The surface that the binder covered ran across several strands of the target and into the neighboring loops and helices, with a hydrophobic patch on one side and a polar, tyrosine-rich loop on the other. The target was a DUF4304 domain-containing protein from the Bacteroidota/Chlorobiota group, and its partner was a helical minibinder of 80 residues. All structures and binding outcomes here were computed rather than measured.

The target sequence: MDNKEFKVLFGIIAKENSFERAFGGWFKESPECIAVLDLQKSNYGNYYQLMFKVYVQGMFGNVYIKSKTLLKNTGSVFRGEPPEYKDVFDLDVPIDDEKRKQKLESLFTGFIVPFTDEALTREGIKGLAQKEAVYLLPAVKEQLELLST

The starting binder: NNKEKKDLLDQFKGIQKWLLEQGVKYQNDEEIQELVNSAFKMANEVITELDKGRDLEEIKKDLAELKKRKEKIEKEIKKR

Computed backbone of the complex, before any changes:
């Protein structure tokens, strides 16, 4: 599978899982948050890294909208793909195309969708931090508390 | 060598933590954000190369470059 085919496959599966393609990324929104999937091509090898970026409405006094800016920023909450799925994103790993597709589908249903759906609320983000699925910077923790009052 | 690999990994992760802190603090500054995001991406890529067993001397050169990018971000922050 080449780079173009992989990006098309990723986009098809993302759309099937209710992500909206925009500005070169994939988005989900709620009244409280915007979750972004940022698929980054490596400058070192024939592999991608998937970055999850979450923006919390009202945090630091900001109102966030879907935009290219959300792809360019790090987000308030940030993480990468689970390490057991790194081979899915590496096009030099000799995985059969159908097995790569199946593992990418499994990544979406088993991790990406549950994670991003939980990350779409302030309460969900607190829960993710409590189970150590994300690390919250002290400033982010403080803002979450302020927004809860 | 395992100790050296761990030391290099800790340095990359330390810089990544600092980059995330700046990304949050300067989130409304497009120029700082571009520098932070680019440096963070580079750090992730080099950590991946380290895990793949790339030559440690090349990893050290990448660390030196990342430190130069950190210094540039620090200089740009001082202009604010």
């Amino acid at each position: 599978m080449d780079n173009k085919e992989f990006k098309v496959l990723f986009g098809i599966i993302a759309k099937e899982n209710s992500f909206e393609r925009a500005f070169g990324g994939w988005f989900k929104e709620s009244p409280e948050c915007i979750a972004v999937l940022d698929l980054q091509k490596s400058n070192y090898g024939n592999y991608y890294q998937l970055m999850f970026k979450v923006y919390v409405q009202g945090m630091f006094g900001n109102v966030y909208i879907k935009s290219k800016t959300l792809l360019k920023n790090t987000g308030s909450v940030f993480r990468g793909e689970p390490p057991e799925y790194k081979d899915v994103f590496d096009l030099d790993v000799p995985i059969d195309d159908e097995k790569r597709k199946q593992k990418l589908e499994s990544l979406f249903t088993g991790f990406i969708v549950p994670f991003t759906d939980e990350a779409l609320t302030r309460e969900g983000i607190k829960g993710l931090a409590q189970k150590e699925a994300v690390y919250l910077l002290p400033a982010v923790k403080e803002q979450l508390e302020l927004l809860s009052t | 060598n395992n100790k050296e690999k761990k030391d290099l990994l800790d340095q990359f992760k330390g810089i990544q933590k600092w980059l995330l802190e700046q990304g949050v603090k300067y989130q409304n500054d497009e120029e700082i954000q571009e520098l932070v995001n680019s440096a963070f991406k580079m750090a992730n890529e080099v950590i991946t190369e380290l895990d793949k067993g790339r030559d440690l001397e090349e990893i050290k050169k990448d660390l030196a470059e990342l430190k130069k990018r950190k210094e540039k971000i620090e200089k740009e922050i001082k202009k604010r």

At the outset, the binder's first helix laid Leu20 and Val24 on the hydrophobic patch. Its second helix ran from the target's Lys72, across the strands, to the loop bearing target Tyr44 and Tyr47. Each variant was made from the running best, initially this starting design.

So, the Met42Gln variant versus the running best: they were predicted to bind about the same. Methionine, in the binder's second helix, only grazed target Tyr44, and glutamine did likewise. With so little contact, polarity there probably mattered little. Met42 stayed.

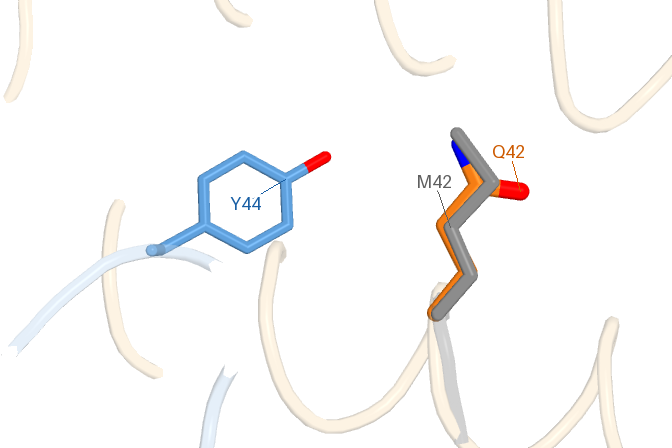
Met42Gln beside target Tyr44, with the old side chain in gray, the new one in orange and the target in blue. Each close-up shows one of several predicted models, with close polar atoms joined by dashes; the text counts only contacts that most of the models share.

Here was the deal with Glu49Tyr: it was predicted to bind worse. The second-helix glutamate had rested against target Tyr44 and hydrogen-bonded to target Tyr47, whereas tyrosine merely leaned on Tyr47. Binder Glu45 gained a hydrogen bond to target Ser42, but binder Val46 and Thr48 lost their contacts, suggesting that the ring unsettled its neighbors. Glu49 was retained.

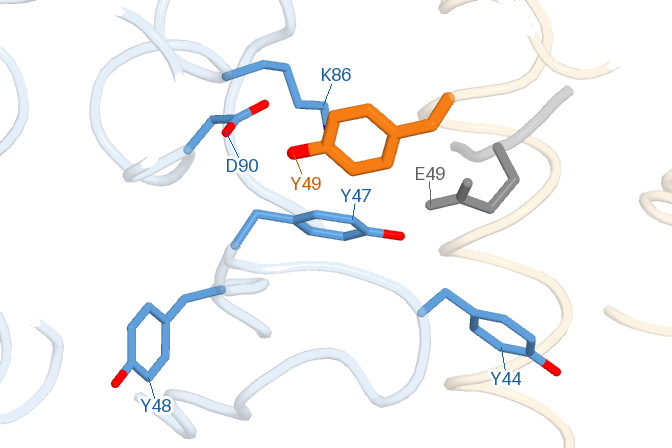
Glu49Tyr among target Tyr44, Tyr47, Tyr48, Lys86 and Asp90.

Taken on its own, Glu45Thr appeared to disfavor predicted binding strongly. From the second helix, glutamate had lain against target Ser42 and Tyr44 and hydrogen-bonded to the backbone of target Asn43, while its own backbone bonded to target Tyr47. With threonine, the binder could not be placed reliably. A neutral, branched side chain may have been unable to anchor that loop, and the replacement was dropped.

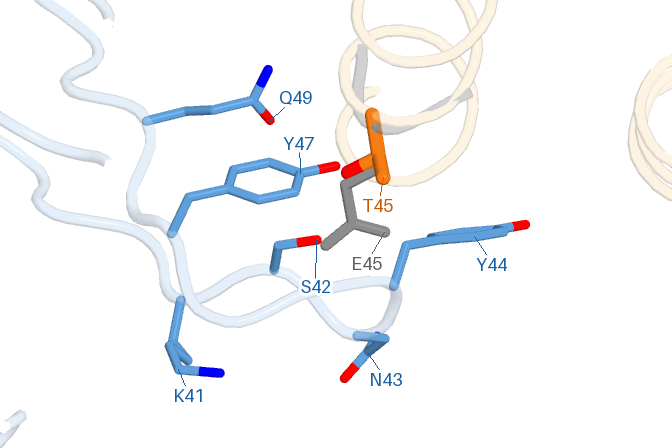
Glu45Thr laid onto the earlier design's pose, near target Ser42, Asn43, Tyr44 and Tyr47.

In the Asn28Lys variant, the binder's modelled hold on the target was essentially unchanged. Either side chain, in the loop after the first helix, hydrogen-bonded to target Asn62. Elsewhere, binder Lys17 met target Tyr135, while binder Glu34 and Asn37 lost polar links to target lysines, perhaps an even trade. Asn28 stayed.

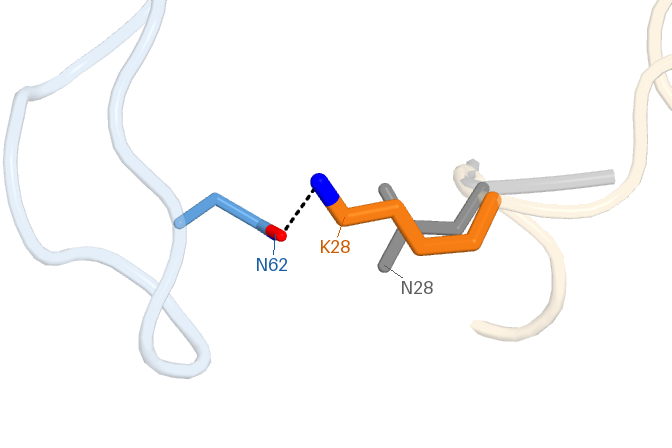
Asn28Lys next to target Asn62.

The consequence of Glu34Trp + Lys41Tyr, both in the second helix, was weakened binding in the prediction. Glu34 had formed a salt bridge with target Lys72, which tryptophan hardly reached. Binder Lys41 had touched target Gln40 and bonded to the backbone of the target's own Lys41. Tyrosine gave up that bond, hydrogen-bonded to target Asp38 and lay against target Gln40, Met51 and Lys53. The added packing apparently failed to repay the losses, though neither replacement could be blamed alone. Both were discarded.

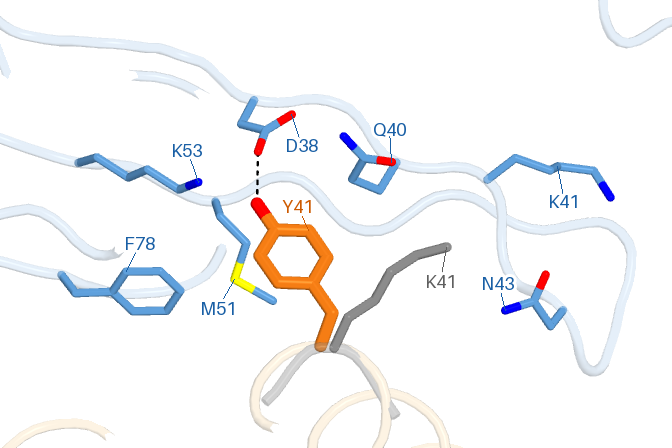
Lys41Tyr with target Asp38, Gln40, Lys41, Met51 and Lys53.

In the presence of Asn44Leu, predicted binding appeared enhanced. This second-helix position kept its backbone hydrogen bond to target Gln49, and leucine added contact with target Met51. A nonpolar side chain plausibly suited that methionine better than an amide had. Binder Lys17 also met target Tyr135, although binder Glu34 lost its salt bridge to target Lys72 and binder Asn37 its bond to target Lys53. This variant became the running best.

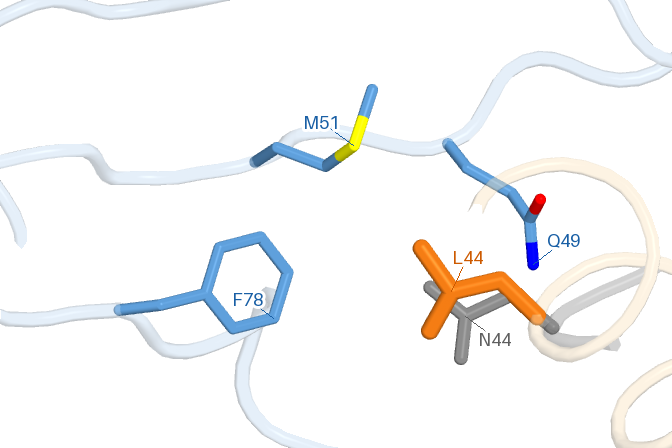
Asn44Leu facing target Gln49, Met51 and Phe78.

Set against that new running best, Val36Leu was predicted to bind more weakly. Valine, in the second helix, had just brushed target Thr74, and leucine made no lasting contact with the target. So small a change in contacts did not explain the result. Val36 was kept.

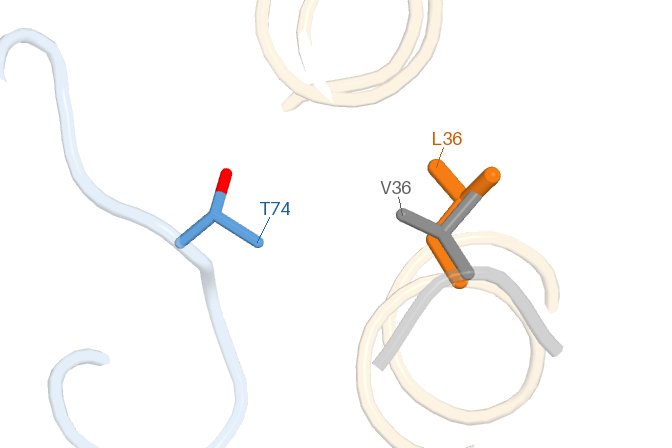
Val36Leu near target Thr74.

The story with Leu20Asn was that it bound far worse in the model. Leucine had reached from the first helix into the patch formed by target Thr74, Phe78 and Leu137; asparagine touched only Leu137. An amide is costly to bury without hydrogen-bonding partners, and it probably covered this greasy surface poorly. The return of the salt bridge from binder Glu34 to target Lys72 did not compensate, and Leu20 stayed.

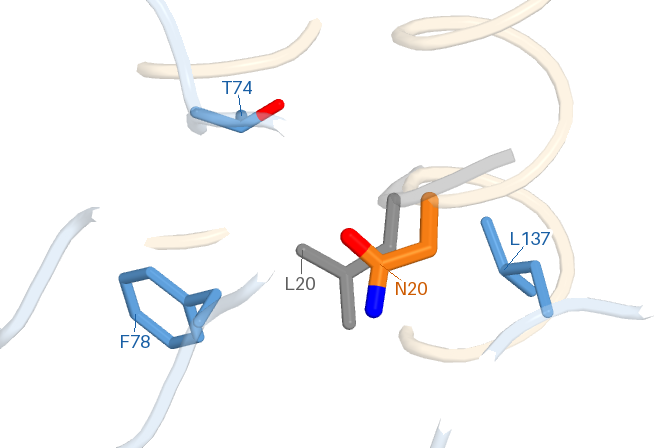
Leu20Asn with target Thr74, Phe78 and Leu137.

Taken as a pair, Lys41Arg + Glu45Arg appeared to disfavor computed binding heavily. Binder Lys41 had engaged target Gln40 and the adjacent backbone, and binder Glu45 the target loop around Asn43, but the variant yielded no trustworthy arrangement of the complex. A long, positive side chain at 45 could well have upset a site that accommodated a carboxylate, although the two effects were not separated. Neither replacement was kept.

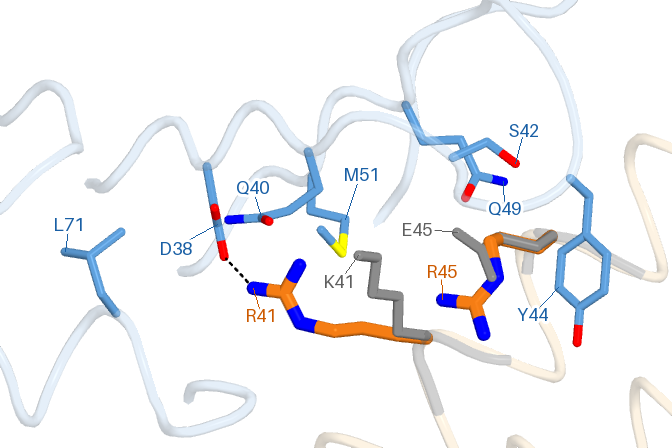
Lys41Arg + Glu45Arg amid target Asp38, Gln40, Ser42, Tyr44 and Gln49.

In the Val46Leu variant, the binder's predicted hold on the target was much stronger. Both side chains sat against target Tyr44 from the second helix, and binder Asp62 actually lost its hydrogen bond to that tyrosine. The contacts alone did not account for so large a gain. Leucine may have fitted the ring more snugly, and it generally favors a helix more than valine does. It joined Leu44 in the running best.

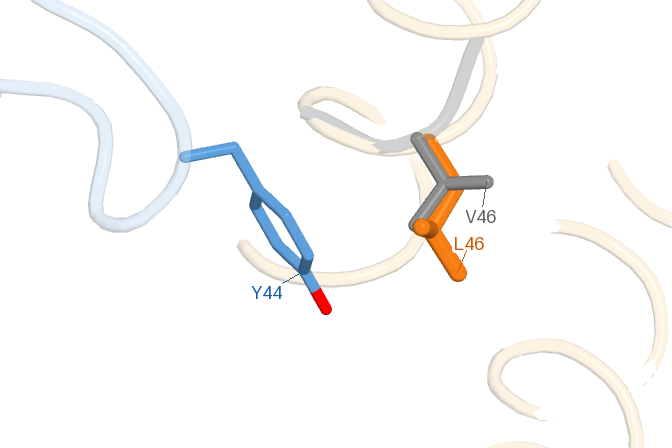
Val46Leu alongside target Tyr44.

The result of Glu49Arg was weakened binding in the model. Glutamate had touched target Tyr44 and Tyr47 and hydrogen-bonded to the latter; arginine kept only the Tyr44 contact. Other contacts along the second helix were reshuffled, with binder Asn37 gaining hydrogen bonds and binder Lys41 losing its own. Tyrosine and arginine at 49 had now both forfeited the bond to target Tyr47, which suggested that a carboxylate suited its hydroxyl. Glu49 remained.

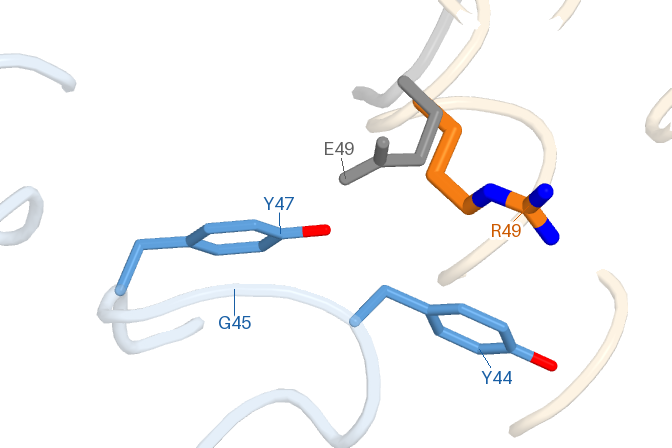
Glu49Arg beside target Tyr44, Gly45 and Tyr47.

With Lys52Glu present, predicted binding appeared greatly diminished. Near the end of the second helix, lysine had lain along target Tyr47 and formed a salt bridge with target Asp90. Glutamate held on to neither, and the charge reversal presumably turned attraction into repulsion. Binder Lys41 also traded its bond to the target backbone for contact with target Met51. The running best kept Lys52.

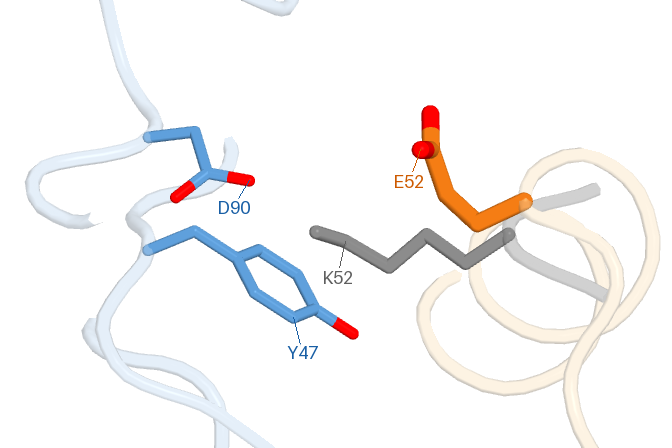
Lys52Glu with target Tyr47 and Asp90.

So, Asn28Tyr + Asp62Val versus the running best: the variant was predicted to bind far more weakly. In the binder's loop, Tyr28 preserved the hydrogen bond to target Asn62, pressed against that residue and bonded to the backbone of target Phe60. In the third helix, Val62 touched target Tyr44 as aspartate had. However, binder Leu46 and Arg54 lost their packing with target Tyr44, and binder Lys52 with target Tyr47. That loosening may have outweighed the gains, which included hydrogen bonds from binder Asn37 and Arg54. Neither replacement was tested alone, and both were dropped.

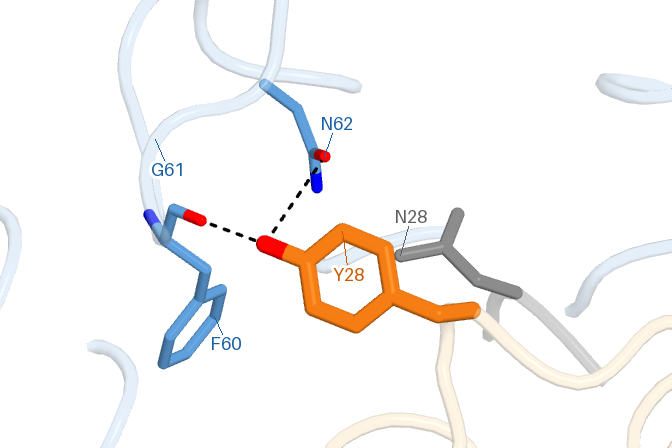
Asn28Tyr near target Phe60, Gly61 and Asn62.

Here was the deal with Glu45Asp + Glu76Ala: it was predicted to bind better. Aspartate kept glutamate's contacts with target Ser42, Tyr44 and the Asn43 backbone. It added hydrogen bonds to target Ser42 and Gln49 and, through its backbone, to target Tyr47. Binder Leu44 also packed against target Gln49, and the backbone of binder Gln27 bonded to target Asn73. Position 76, in the third helix, had no persistent target contact before or after. A better fit of the shorter carboxylate was a plausible reading, but the gain belonged to the pair, and both were carried forward.

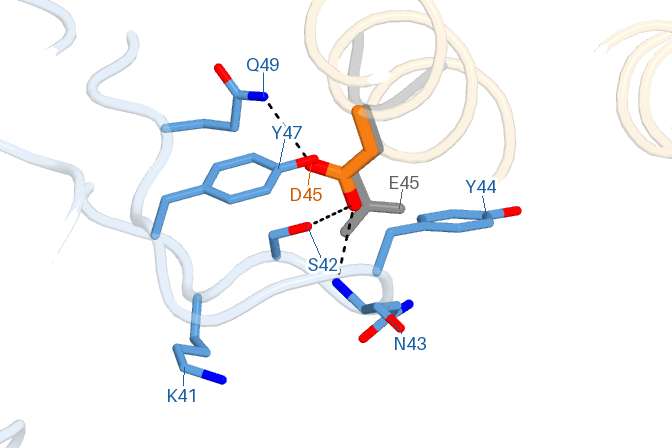
Glu45Asp among target Ser42, Asn43, Tyr44, Tyr47 and Gln49.

By itself, Gln33Ser appeared neutral for predicted binding. Early in the second helix, glutamine had rested on target Asn73, and serine hydrogen-bonded to it instead. Binder Glu34 and Asn37 picked up contacts, while binder Gln27 lost its bond to target Asn73. This polar region seemed to accept either arrangement, and Gln33 stayed.

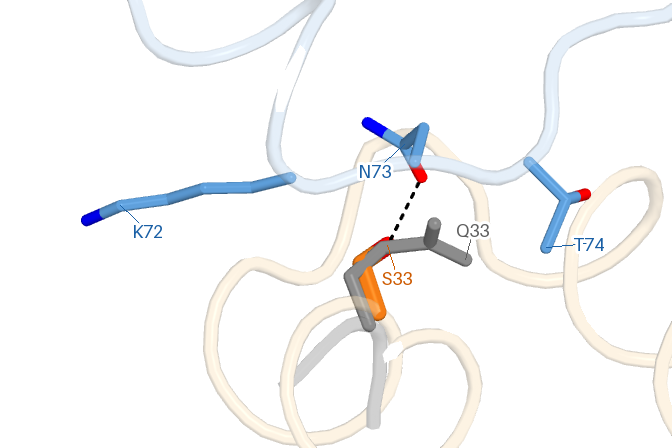
Gln33Ser beside target Lys72, Asn73 and Thr74.

In the Glu34Asp variant, the binder's computed grip was about the same. Glutamate by now only skimmed target Lys72, whereas aspartate formed a salt bridge with it. Binder Gln33 and Asn37 gained hydrogen bonds to target Asn73 as binder Gln27 lost its own. Competition from water may have left such bonds worth little. The replacement was not adopted.

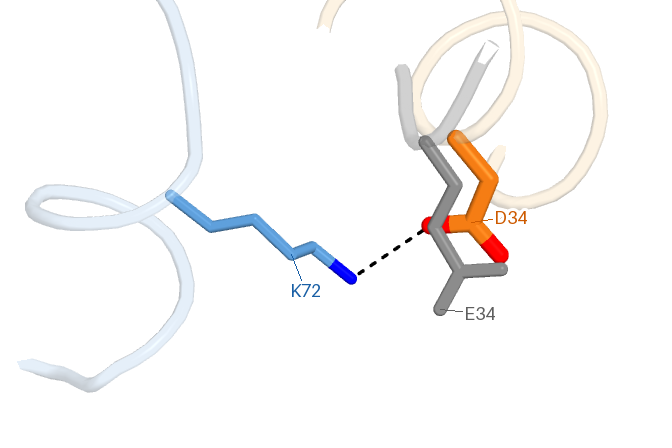
Glu34Asp opposite target Lys72.

The consequence of Asp45Val + Lys52Leu was severely weakened binding in the prediction. Binder Asp45 had hydrogen-bonded to target Ser42, Gln49 and the Asn43 backbone, while binder Lys52 had rested on target Tyr47 and paired with target Asp90. With both made nonpolar, the modelled binder found no dependable seat on the target. Neither new side chain could supply those polar links, which probably explained the loss, though the share of each was unknown. Both replacements were set aside.

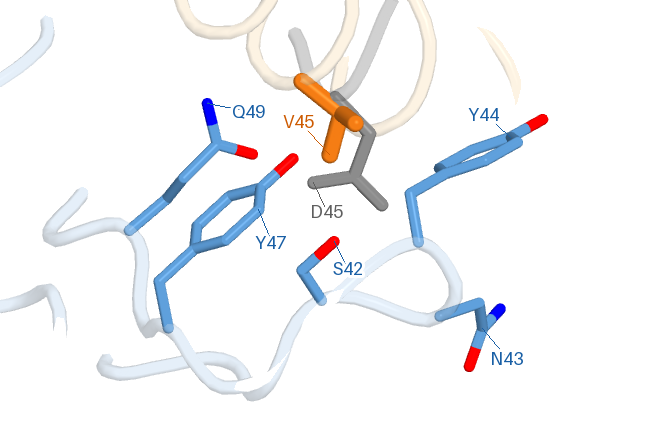
Asp45Val among target Ser42, Asn43, Tyr44, Tyr47 and Gln49.

In the presence of Ser38Asp, modelled binding appeared unaffected. Neither side chain at this second-helix position engaged the target consistently, which probably explained why the new charge was tolerated. Binder Gln33 gained a hydrogen bond to target Asn73 without evident benefit, and Ser38 remained.

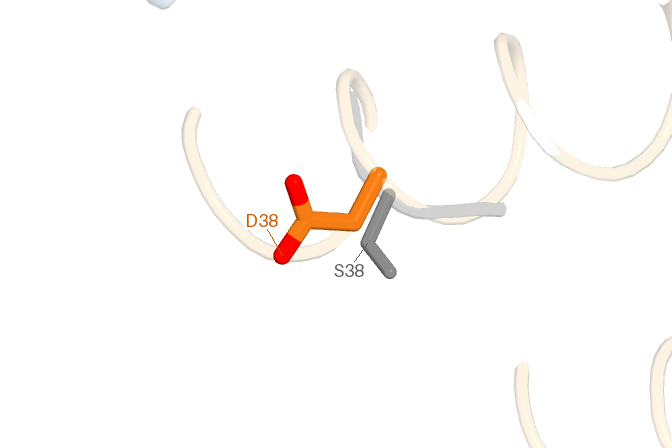
Ser38Asp, with no target residue close enough to be drawn.

So, the Asp55Pro variant versus the running best: they were expected to bind about equally. The position lay in the loop between the binder's second and third helices, without stable target contact in either form. The loop seemingly accommodated proline's restricted backbone, but Asp55 was left in place.

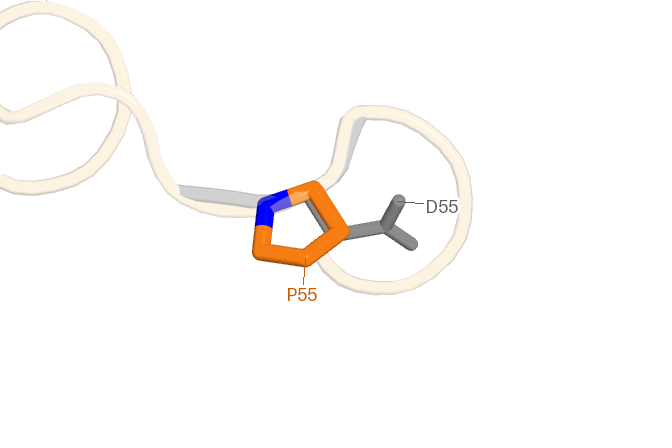
Asp55Pro, with no target residue near enough to appear.

The best design overall carried Asn44Leu + Glu45Asp + Val46Leu + Glu76Ala. It was predicted to bind far better than the starting binder, and its interface was modelled with confidence.

The final binder: NNKEKKDLLDQFKGIQKWLLEQGVKYQNDEEIQELVNSAFKMALDLITELDKGRDLEEIKKDLAELKKRKEKIEKAIKKR

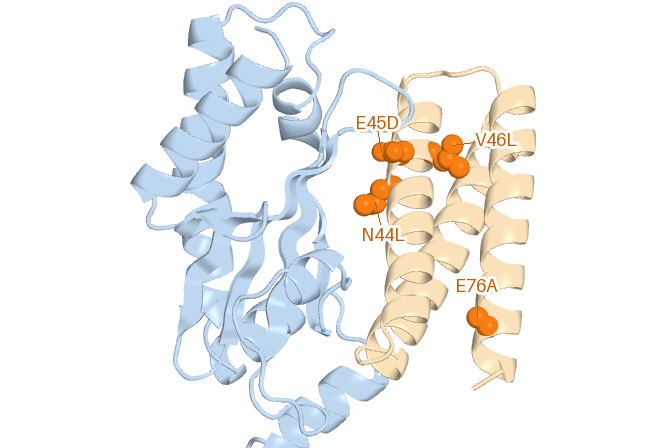
The whole final complex, with the target in pale blue, the binder in pale orange and the side chains that differ from the start as orange spheres.

What the predictions favored, above all, was a close fit between the binder's second helix and the target loop bearing Tyr44 and Tyr47. Binder position 45 called for a carboxylate against target Ser42 and the Asn43 backbone, with aspartate in the best design. On either side, leucine was preferred, at binder position 44 against target Met51 and at binder position 46 against target Tyr44. Farther along, the models favored glutamate at binder position 49 to hydrogen-bond with target Tyr47, and lysine at binder position 52 to pair with target Asp90. On the first helix, they favored a nonpolar side chain at position 20, covering target Thr74, Phe78 and Leu137.

The changes to avoid, by the same predictions, were those that stripped these positions of their chemistry. Every variant without an acid at binder position 45 fared far worse, as did those with an amide at 20 or a reversed charge at 52. Tyrosine or arginine at 49 and leucine at 36 also cost predicted binding, and the paired replacements that brought in aromatic rings lost ground despite their new contacts. Single polar swaps at binder positions 28, 33 and 34, and the changes at 38, 42 and 55, where the binder had little or no contact with the target, were tolerated but brought no predicted gain.